Nanobody variants against a bacterial HotDog ACOT-type domain-containing protein

The starting design is a nanobody modelled against the strands and neighbouring loops of a bacterial HotDog ACOT-type domain-containing protein.

Target sequence: MNHEIDNNLQPEGELSLLLPAGSDATNMFGDVFGGWVSAKMVQASEIYAAKLSKGRVSTVSIGQMAFMSPVREGTVMSFYTKLIESGRSSLRVSVEAWGCCPDGSELRKVTETECVQVAIDGHGHIRDIAAFD

Starting nanobody: EVQLVESGGGLVQPGGSLTLSCAASGFTDKTSISAWYRQAPGKKRELVAGIGDDDLTYYMDSVKGRFTISRDNAKNSVYLQMNSLRAEDTAVYYCATWFLKGKKLAAVWGQGTLVTVSS

Computed backbone of the complex, before any changes:
């Protein structure tokens, strides 16, 4: 019977961004700023959407975030992205941020959101997304 | 599978330099992070420097400007150049790599190499 410490939740989606939370992400007490995490969530969604749409994208909305766990300096952050839906030129992307303790013993969900990315051409105009391979 | 071997530790005088090496076997690191951590006696393990798969680097404040992390993908190796060493840098230094094993994020650690900064 699975229970107690992690409830067997696993990240959903494709790993799109992986980096350590270093001193540039933290306050003087070693706590990671929510803003830093949020910026990396948006970056992960753009990386993923650009791959799927095979070109430039622009972030047009960022959803709400509730931070479920604090993040300490030295935590390795992993960001998982999943396509929720796509339109003619838009992609709604789910993003989950997870933190891994330095010893690798535990993976904890930090936050999640949805971002909407719009495919754009080299002049910044909205373009159609080609059919996915 | 992934194995990490650190080398380059030793005794050095304050103000001196050392280069730590971390050789990896068993993978191509297209979606991985490599990092150096250190642990002094009686202290918690702390992150010293990291390098991502996009070659962006980061450092703890106390080593910025003195330490440089780098990677040589041809040799599957990560390096930590430590300059202007201080007594407070004395610690066991560990190389670590995080990567996906299936859908789970996994970490592999080296055995550690001792750096002693003393007169």

Residues are numbered sequentially along each chain, not by an antibody scheme. The binder's I33 in CDR1 lies against target L18, L19 and P20, and its Y58 in CDR2 against target P20 and G22. From CDR3, W98 meets target V76 and C100, L100 meets target L15, and L105 meets target L18. Framework residues reach the target's S23, G74, P102 and D103.

Structures and outcomes alike are computed: a prediction, not an experiment, settles each comparison. Each trial changes the template, meaning the best design so far, and is judged against it.

1. What happens when I33L in CDR1, T57A in CDR2 and L105F in CDR3 are made together? The predicted effect is positive, and the variant becomes the template. L33 keeps target L18, L19 and P20 and adds V76, while F105 adds target L107. Position 57 makes no lasting contact either way. Binder M60 gains target G22 and E73, though hydrogen bonds to target S23 are lost. Broader hydrophobic packing may explain the gain, but this trial cannot apportion the credit.

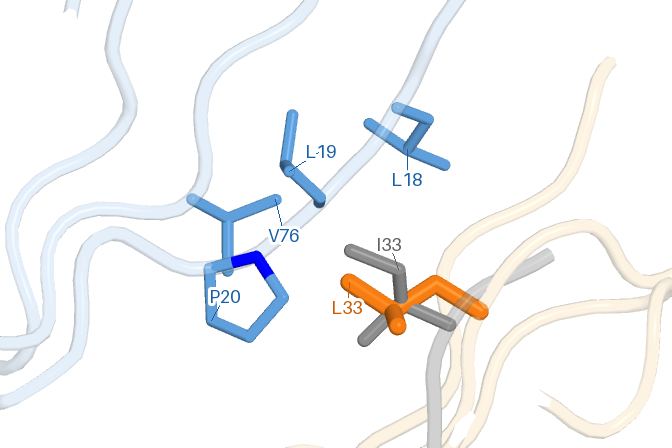
I33L beside target L18, L19, P20 and V76, with the old side chain gray, the new one orange and target residues blue. These views use one predicted model apiece and draw its polar contacts as dashes; a bond that most other predictions lack is treated as absent in the text.

2. How does S32F in CDR1 fare? It comes out behind in the prediction, so the template stands. Serine only grazes target L18, whereas phenylalanine rests against both L15 and L18. Binder W98 also gains target L18, while M60 loses target G22. The rigid ring may fit awkwardly despite the added hydrophobic contact.

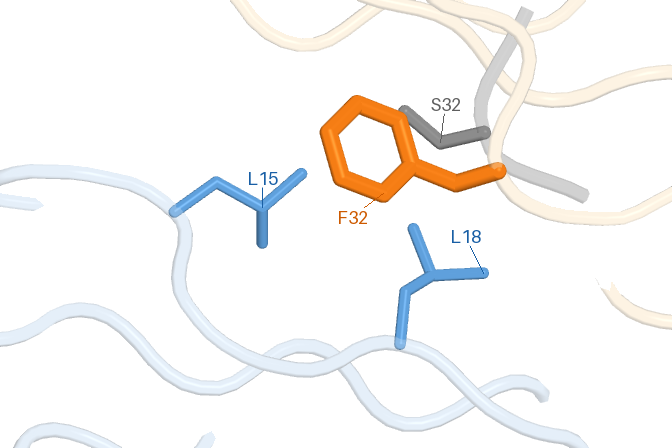
S32F with target L15 and L18.

3. What does L33I, restoring the starting CDR1 residue, do alone? It is predicted to be strongly deleterious, and leucine stays. L33 touches target L18, L19, P20 and V76, but the isoleucine variant cannot be placed reliably. The two side chains are the same size, so isoleucine's branching next to the backbone is probably what suits this template poorly.

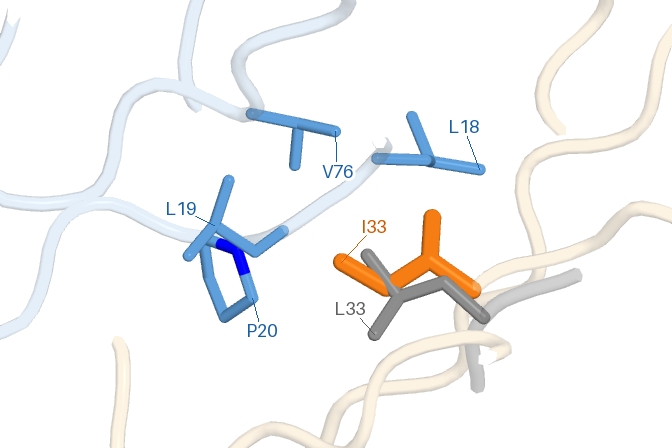
L33I with target L18, L19, P20 and V76.

4. What is the effect of S32M in CDR1? The change is predicted to be helpful and joins the template. M32 settles against target L15, and binder K103 now touches target E14 and forms a hydrogen bond with L15, backbone to backbone. Binder W98 and M60 respond as they do with S32F. Flexible methionine may fill this nonpolar space while letting CDR3 approach in a way that a ring does not.

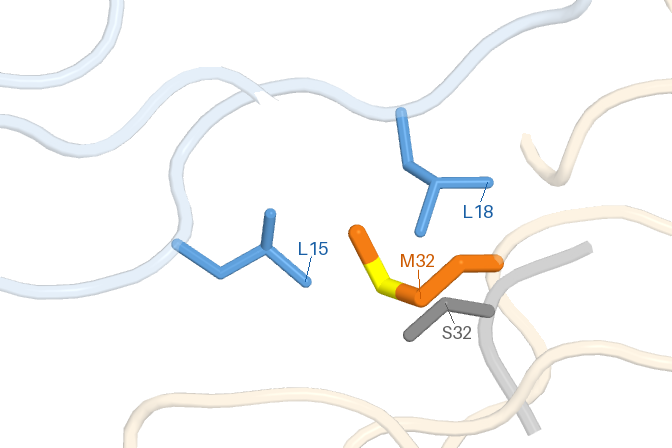
S32M with target L15 and L18.

5. Where does L33H in CDR1 leave the design? Far behind in the prediction, so it is set aside. No dependable binding arrangement emerges. Histidine is flat and polar, and probably a poor substitute for leucine against the nonpolar patch of target L18, L19, P20 and V76.

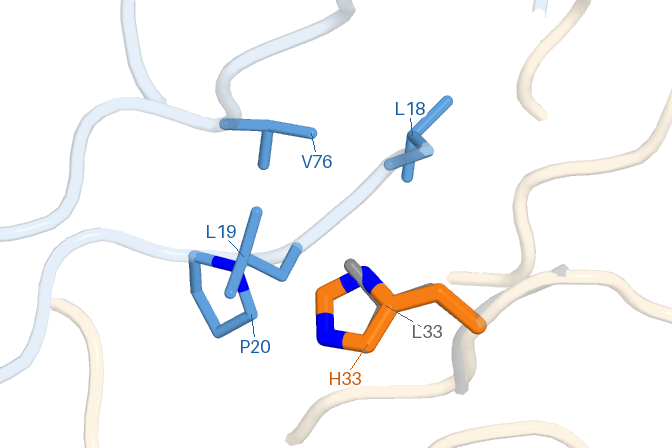
L33H, overlaid on the template's pose, with target L18, L19, P20 and V76.

6. What if L33I comes with K103R and K104R in CDR3? The predicted effect is strongly negative, and none is kept. In the template, K103 meets target E14 and L15, and K104 lies against target Y80. The variant's position is too uncertain for its contacts to be read. Both arginines preserve the charge, and trial 3 suggests that L33I could suffice for the loss.

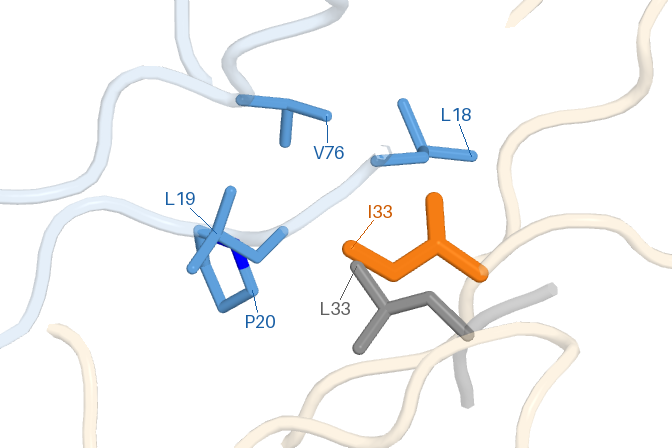
L33I beside target L18, L19, P20 and V76.

7. How do M32F and L33F in CDR1 combine with K103H in CDR3? They are predicted to be very harmful and are dropped. The binder shifts on the target. F32 still reaches target L15, but F33 loses target L19, and H103 holds neither the E14 contact nor the L15 hydrogen bond. Adjacent rings may crowd the strand, though no single change can be blamed.

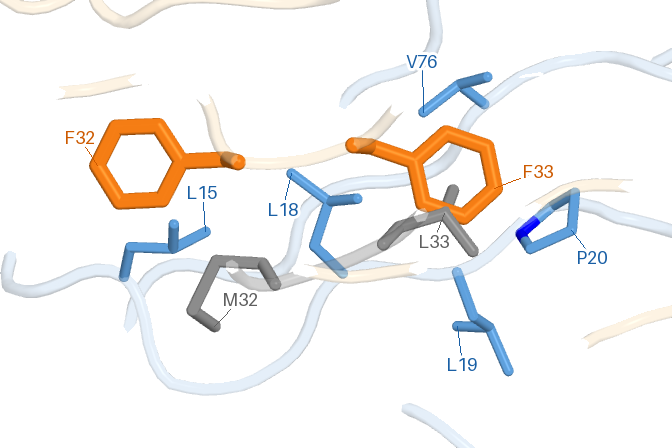
L33F and M32F with target L15, L18, L19, P20 and V76.

8. What follows from Y58W in CDR2 with K103F and K104W in CDR3? The variant comes out far behind in the prediction, leaving the template in place. W58 and F103 retain their predecessors' contacts, including the backbone bond from position 103 to target L15, which evidently needs no lysine. W104 trades target Y80 for P11. In the framework, M60 loses target E73 and D61 loses its backbone bond to target S23, which may contribute to the drop.

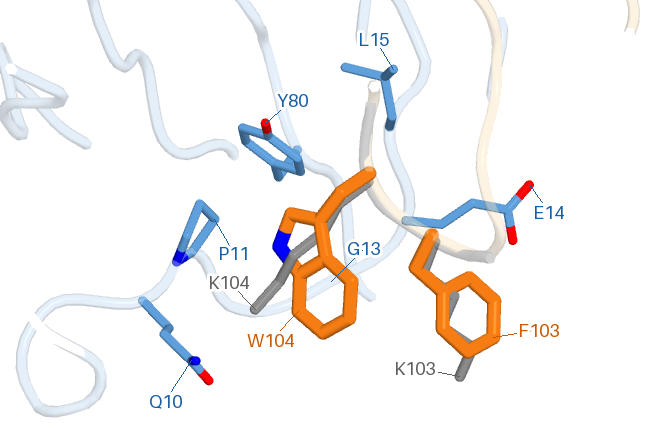
K104W and K103F with target Q10, P11, G13, E14, L15 and Y80.

9. What about M32L and L33K in CDR1, plus K103S in CDR3? This set is predicted to be highly deleterious and is not adopted. The old residues span target E14, L15 and the patch around L18, while the variant finds no trustworthy placement. Burying the charge of K33 in that nonpolar patch is a likely cost, although the other changes may share in it.

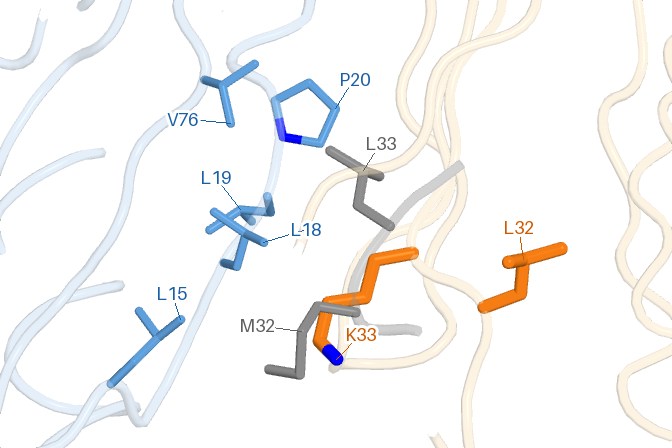
L33K and M32L with target L15, L18, L19, P20 and V76.

10. How does the design respond to L33A, Y58W and W98Y, one in each CDR? The predicted effect is negative and large, so the template holds. Where the variant sits is uncertain. The replaced residues together cover target L18, L19, P20 and V76, and alanine is probably too short to fill leucine's place there, but its share is not isolated.

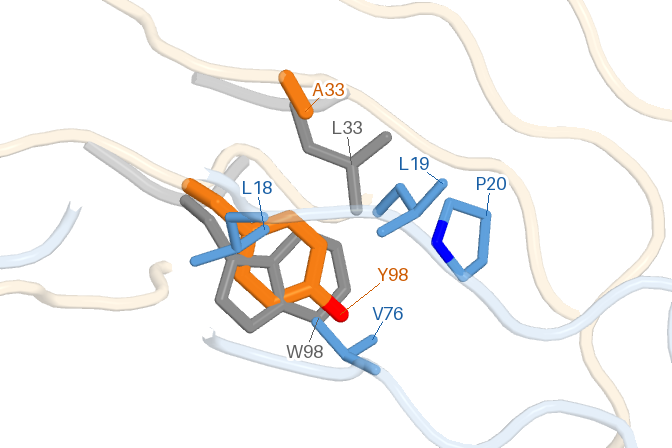
L33A and W98Y, overlaid on the template's pose, with target L18, L19, P20 and V76.

11. What does Y58W in CDR2 do by itself? It is predicted to be very harmful, and tyrosine stays. W58 still lies on target L19 and P20, but binder M60 loses target E73. Binder D61 exchanges its packing and backbone bond with target S23 for a different hydrogen bond to that residue. Similar losses appear in trial 8, suggesting that the larger ring unsettles the neighbouring framework.

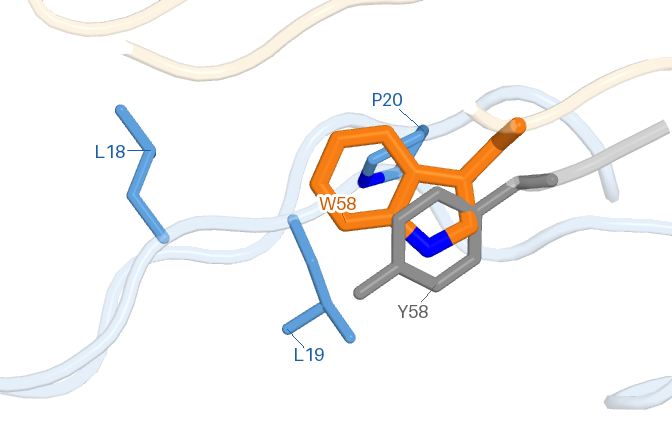
Y58W with target L18, L19 and P20.

12. And Y58L, at the same CDR2 position? It comes out behind in the prediction and is not retained. L58 keeps target P20 but misses L19, and binder L33 loses target V76. Hydrophobic character alone seems insufficient here, perhaps because leucine lacks tyrosine's reach and flat face.

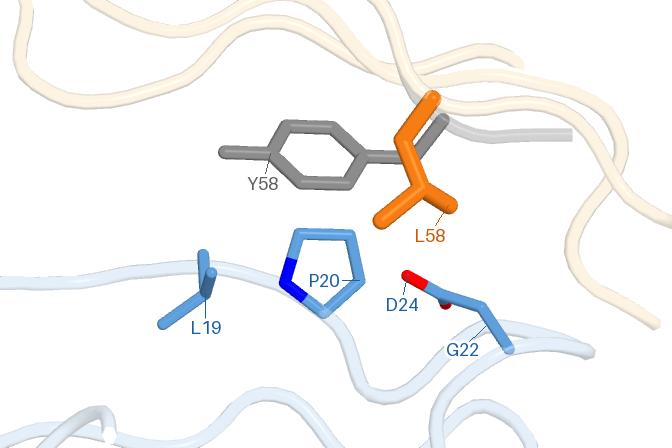
Y58L with target L19, P20, G22 and D24.

13. What results when L33I in CDR1 accompanies K103R and F105L in CDR3? The predicted effect is negative, and the template is unchanged. I33 loses target P20, R103 makes no stable contact, and L105 keeps target L18 while giving up L15, S78 and L107. Binder W98 also leaves target L18, whereas D53 gains packing and hydrogen bonds there. The loss is milder than in trials 3 and 6, so I33 may be better tolerated alongside L105, its partner in the starting design.

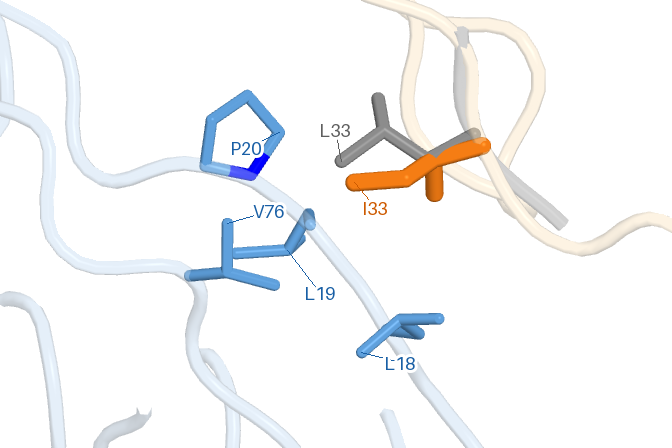
L33I among target L18, L19, P20 and V76.

14. How does L100V in CDR3 compare with the template? It is predicted to be deleterious, so leucine remains. L100 touches target L15, and V100 has no consistent partner on the target. Valine is one carbon shorter and probably cannot bridge the gap.

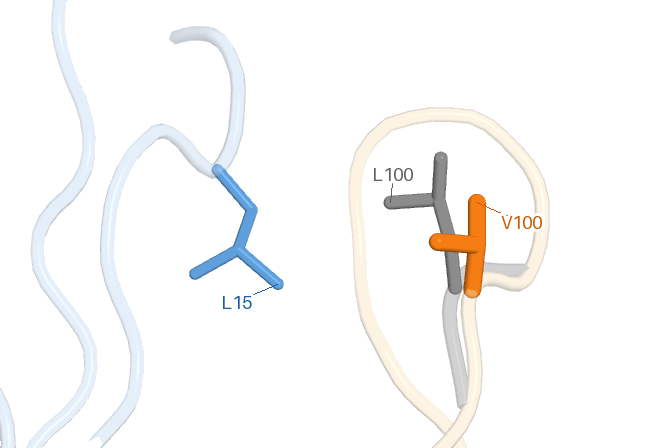
L100V with target L15.

15. What does L33I do alone, now that its CDR1 neighbour is M32? It falls far behind in the prediction and is discarded. As in trial 3, leucine's packing against target L18, L19, P20 and V76 gives way to an uncertain placement. Methionine next door does not appear to relax the shape preference.

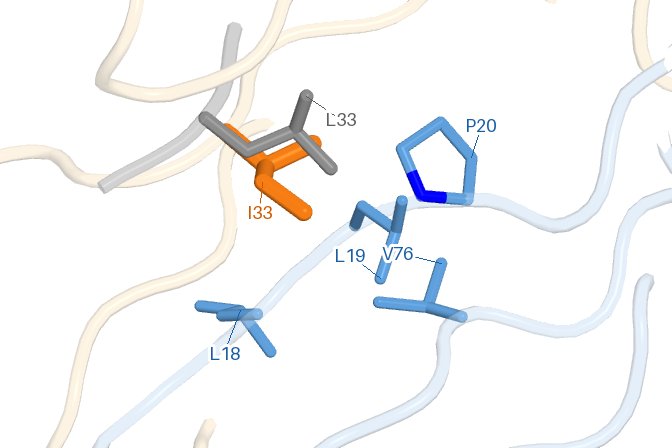
L33I next to target L18, L19, P20 and V76.

16. What comes of M32I, Y58W and W98Y across the CDRs? Together they are predicted to be severely harmful, and none carries forward. I32 touches target L18 instead of L15, W58 keeps target L19 and P20, and Y98 keeps target V76 but loses L18. Binder K103 lets go of target E14 and L15, and M60 of target E73. Because Y58W alone causes a large predicted loss, little can be concluded about the other two changes.

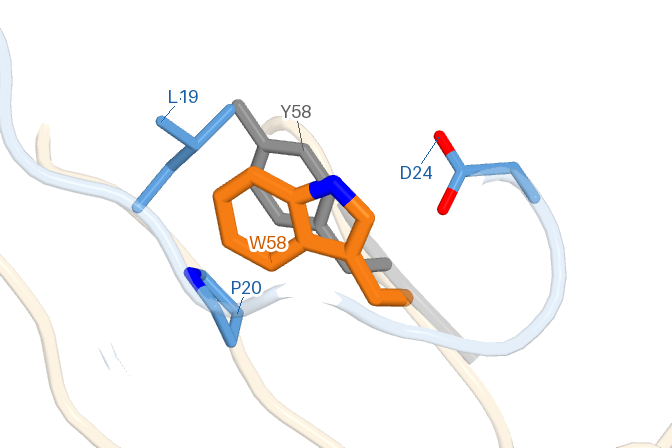
Y58W with target L19, P20 and D24.

17. How does Y58N in CDR2 turn out? Its predicted effect is negative, and the template keeps tyrosine. Like leucine, the small, polar asparagine touches target P20 but not L19. That two chemically different residues lose the same contact suggests that size and shape matter here.

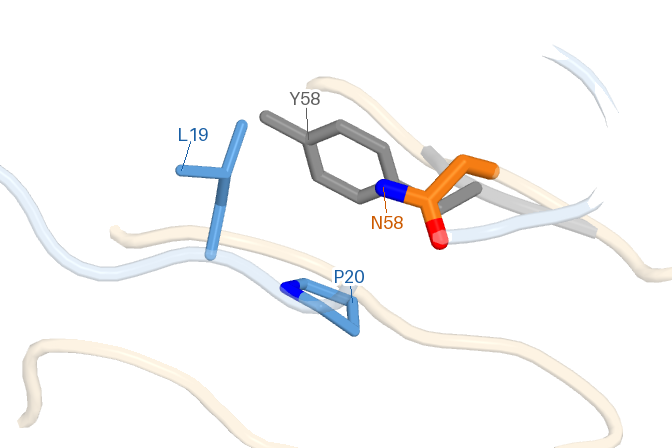
Y58N with target L19 and P20.

18. What happens with W98F and A106K, both in CDR3? The pair comes out far ahead in the prediction and enters the template. F98 keeps target V76 but loses L18, and K106, like alanine, has no steady partner on the target. Binder M60 regains target G22, F105 gains target C100 while losing L15, and K103 releases target E14 and L15. A smaller ring might let CDR3 settle differently, but the contacts do not explain so large a gain, and neither change is tested alone.

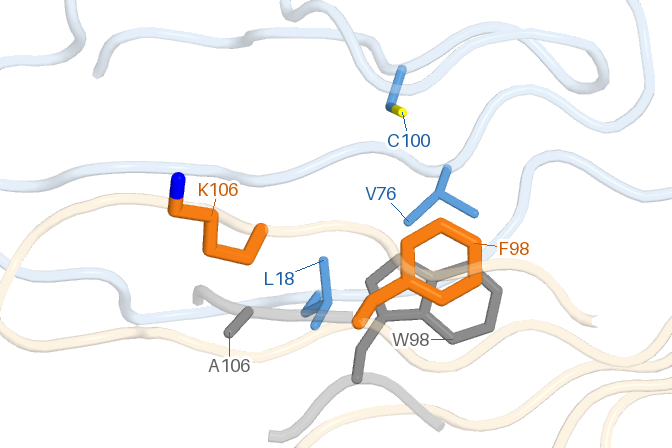
W98F and A106K with target L18, V76 and C100.

The best design is that of trial 18, far ahead of the start in the prediction. It carries S32M, I33L, T57A, W98F, L105F and A106K, and its interface is modelled with confidence.

Final nanobody: EVQLVESGGGLVQPGGSLTLSCAASGFTDKTMLSAWYRQAPGKKRELVAGIGDDDLAYYMDSVKGRFTISRDNAKNSVYLQMNSLRAEDTAVYYCATFFLKGKKFKAVWGQGTLVTVSS

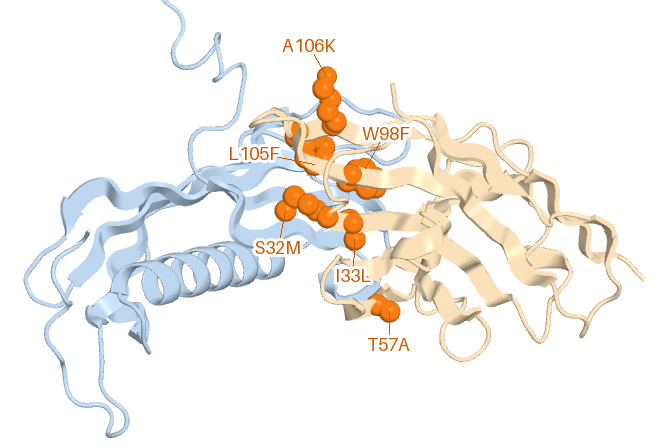
The whole final complex, with the target pale blue, the binder pale orange and side chains that differ from the start as orange spheres.

For this target, the predictions favor closely fitted nonpolar side chains over the strand residues L15, L18, L19, P20 and V76. At the centre, they prefer leucine at binder position 33. At binder position 58, tyrosine spans target L19 and P20 and outranks both the larger and the smaller residues tried. Near target L15, they favor a flexible methionine at binder position 32 and leucine's reach at 100.

The best design also places F98 on target V76 and F105 on target C100 and L107, although each arrives with other changes, and the support for F98 belongs jointly to K106. Its framework extends the interface, with Y37 and L47 at target G74, M60 at target G22 and E73, D61 at target S23, and W109 at target P102. These framework positions are never varied, so their preferences are unknown.

The predictions argue against histidine at binder position 33, and against isoleucine there, especially alongside F105. Alanine, lysine and phenylalanine at 33 appear only in combinations, all far behind. Also disfavored are phenylalanine at 32, valine at 100, and tryptophan, leucine or asparagine at 58. Added bulk or an extra contact does not by itself improve the predicted result, which seems to depend on how well each side chain's shape fits among its neighbours.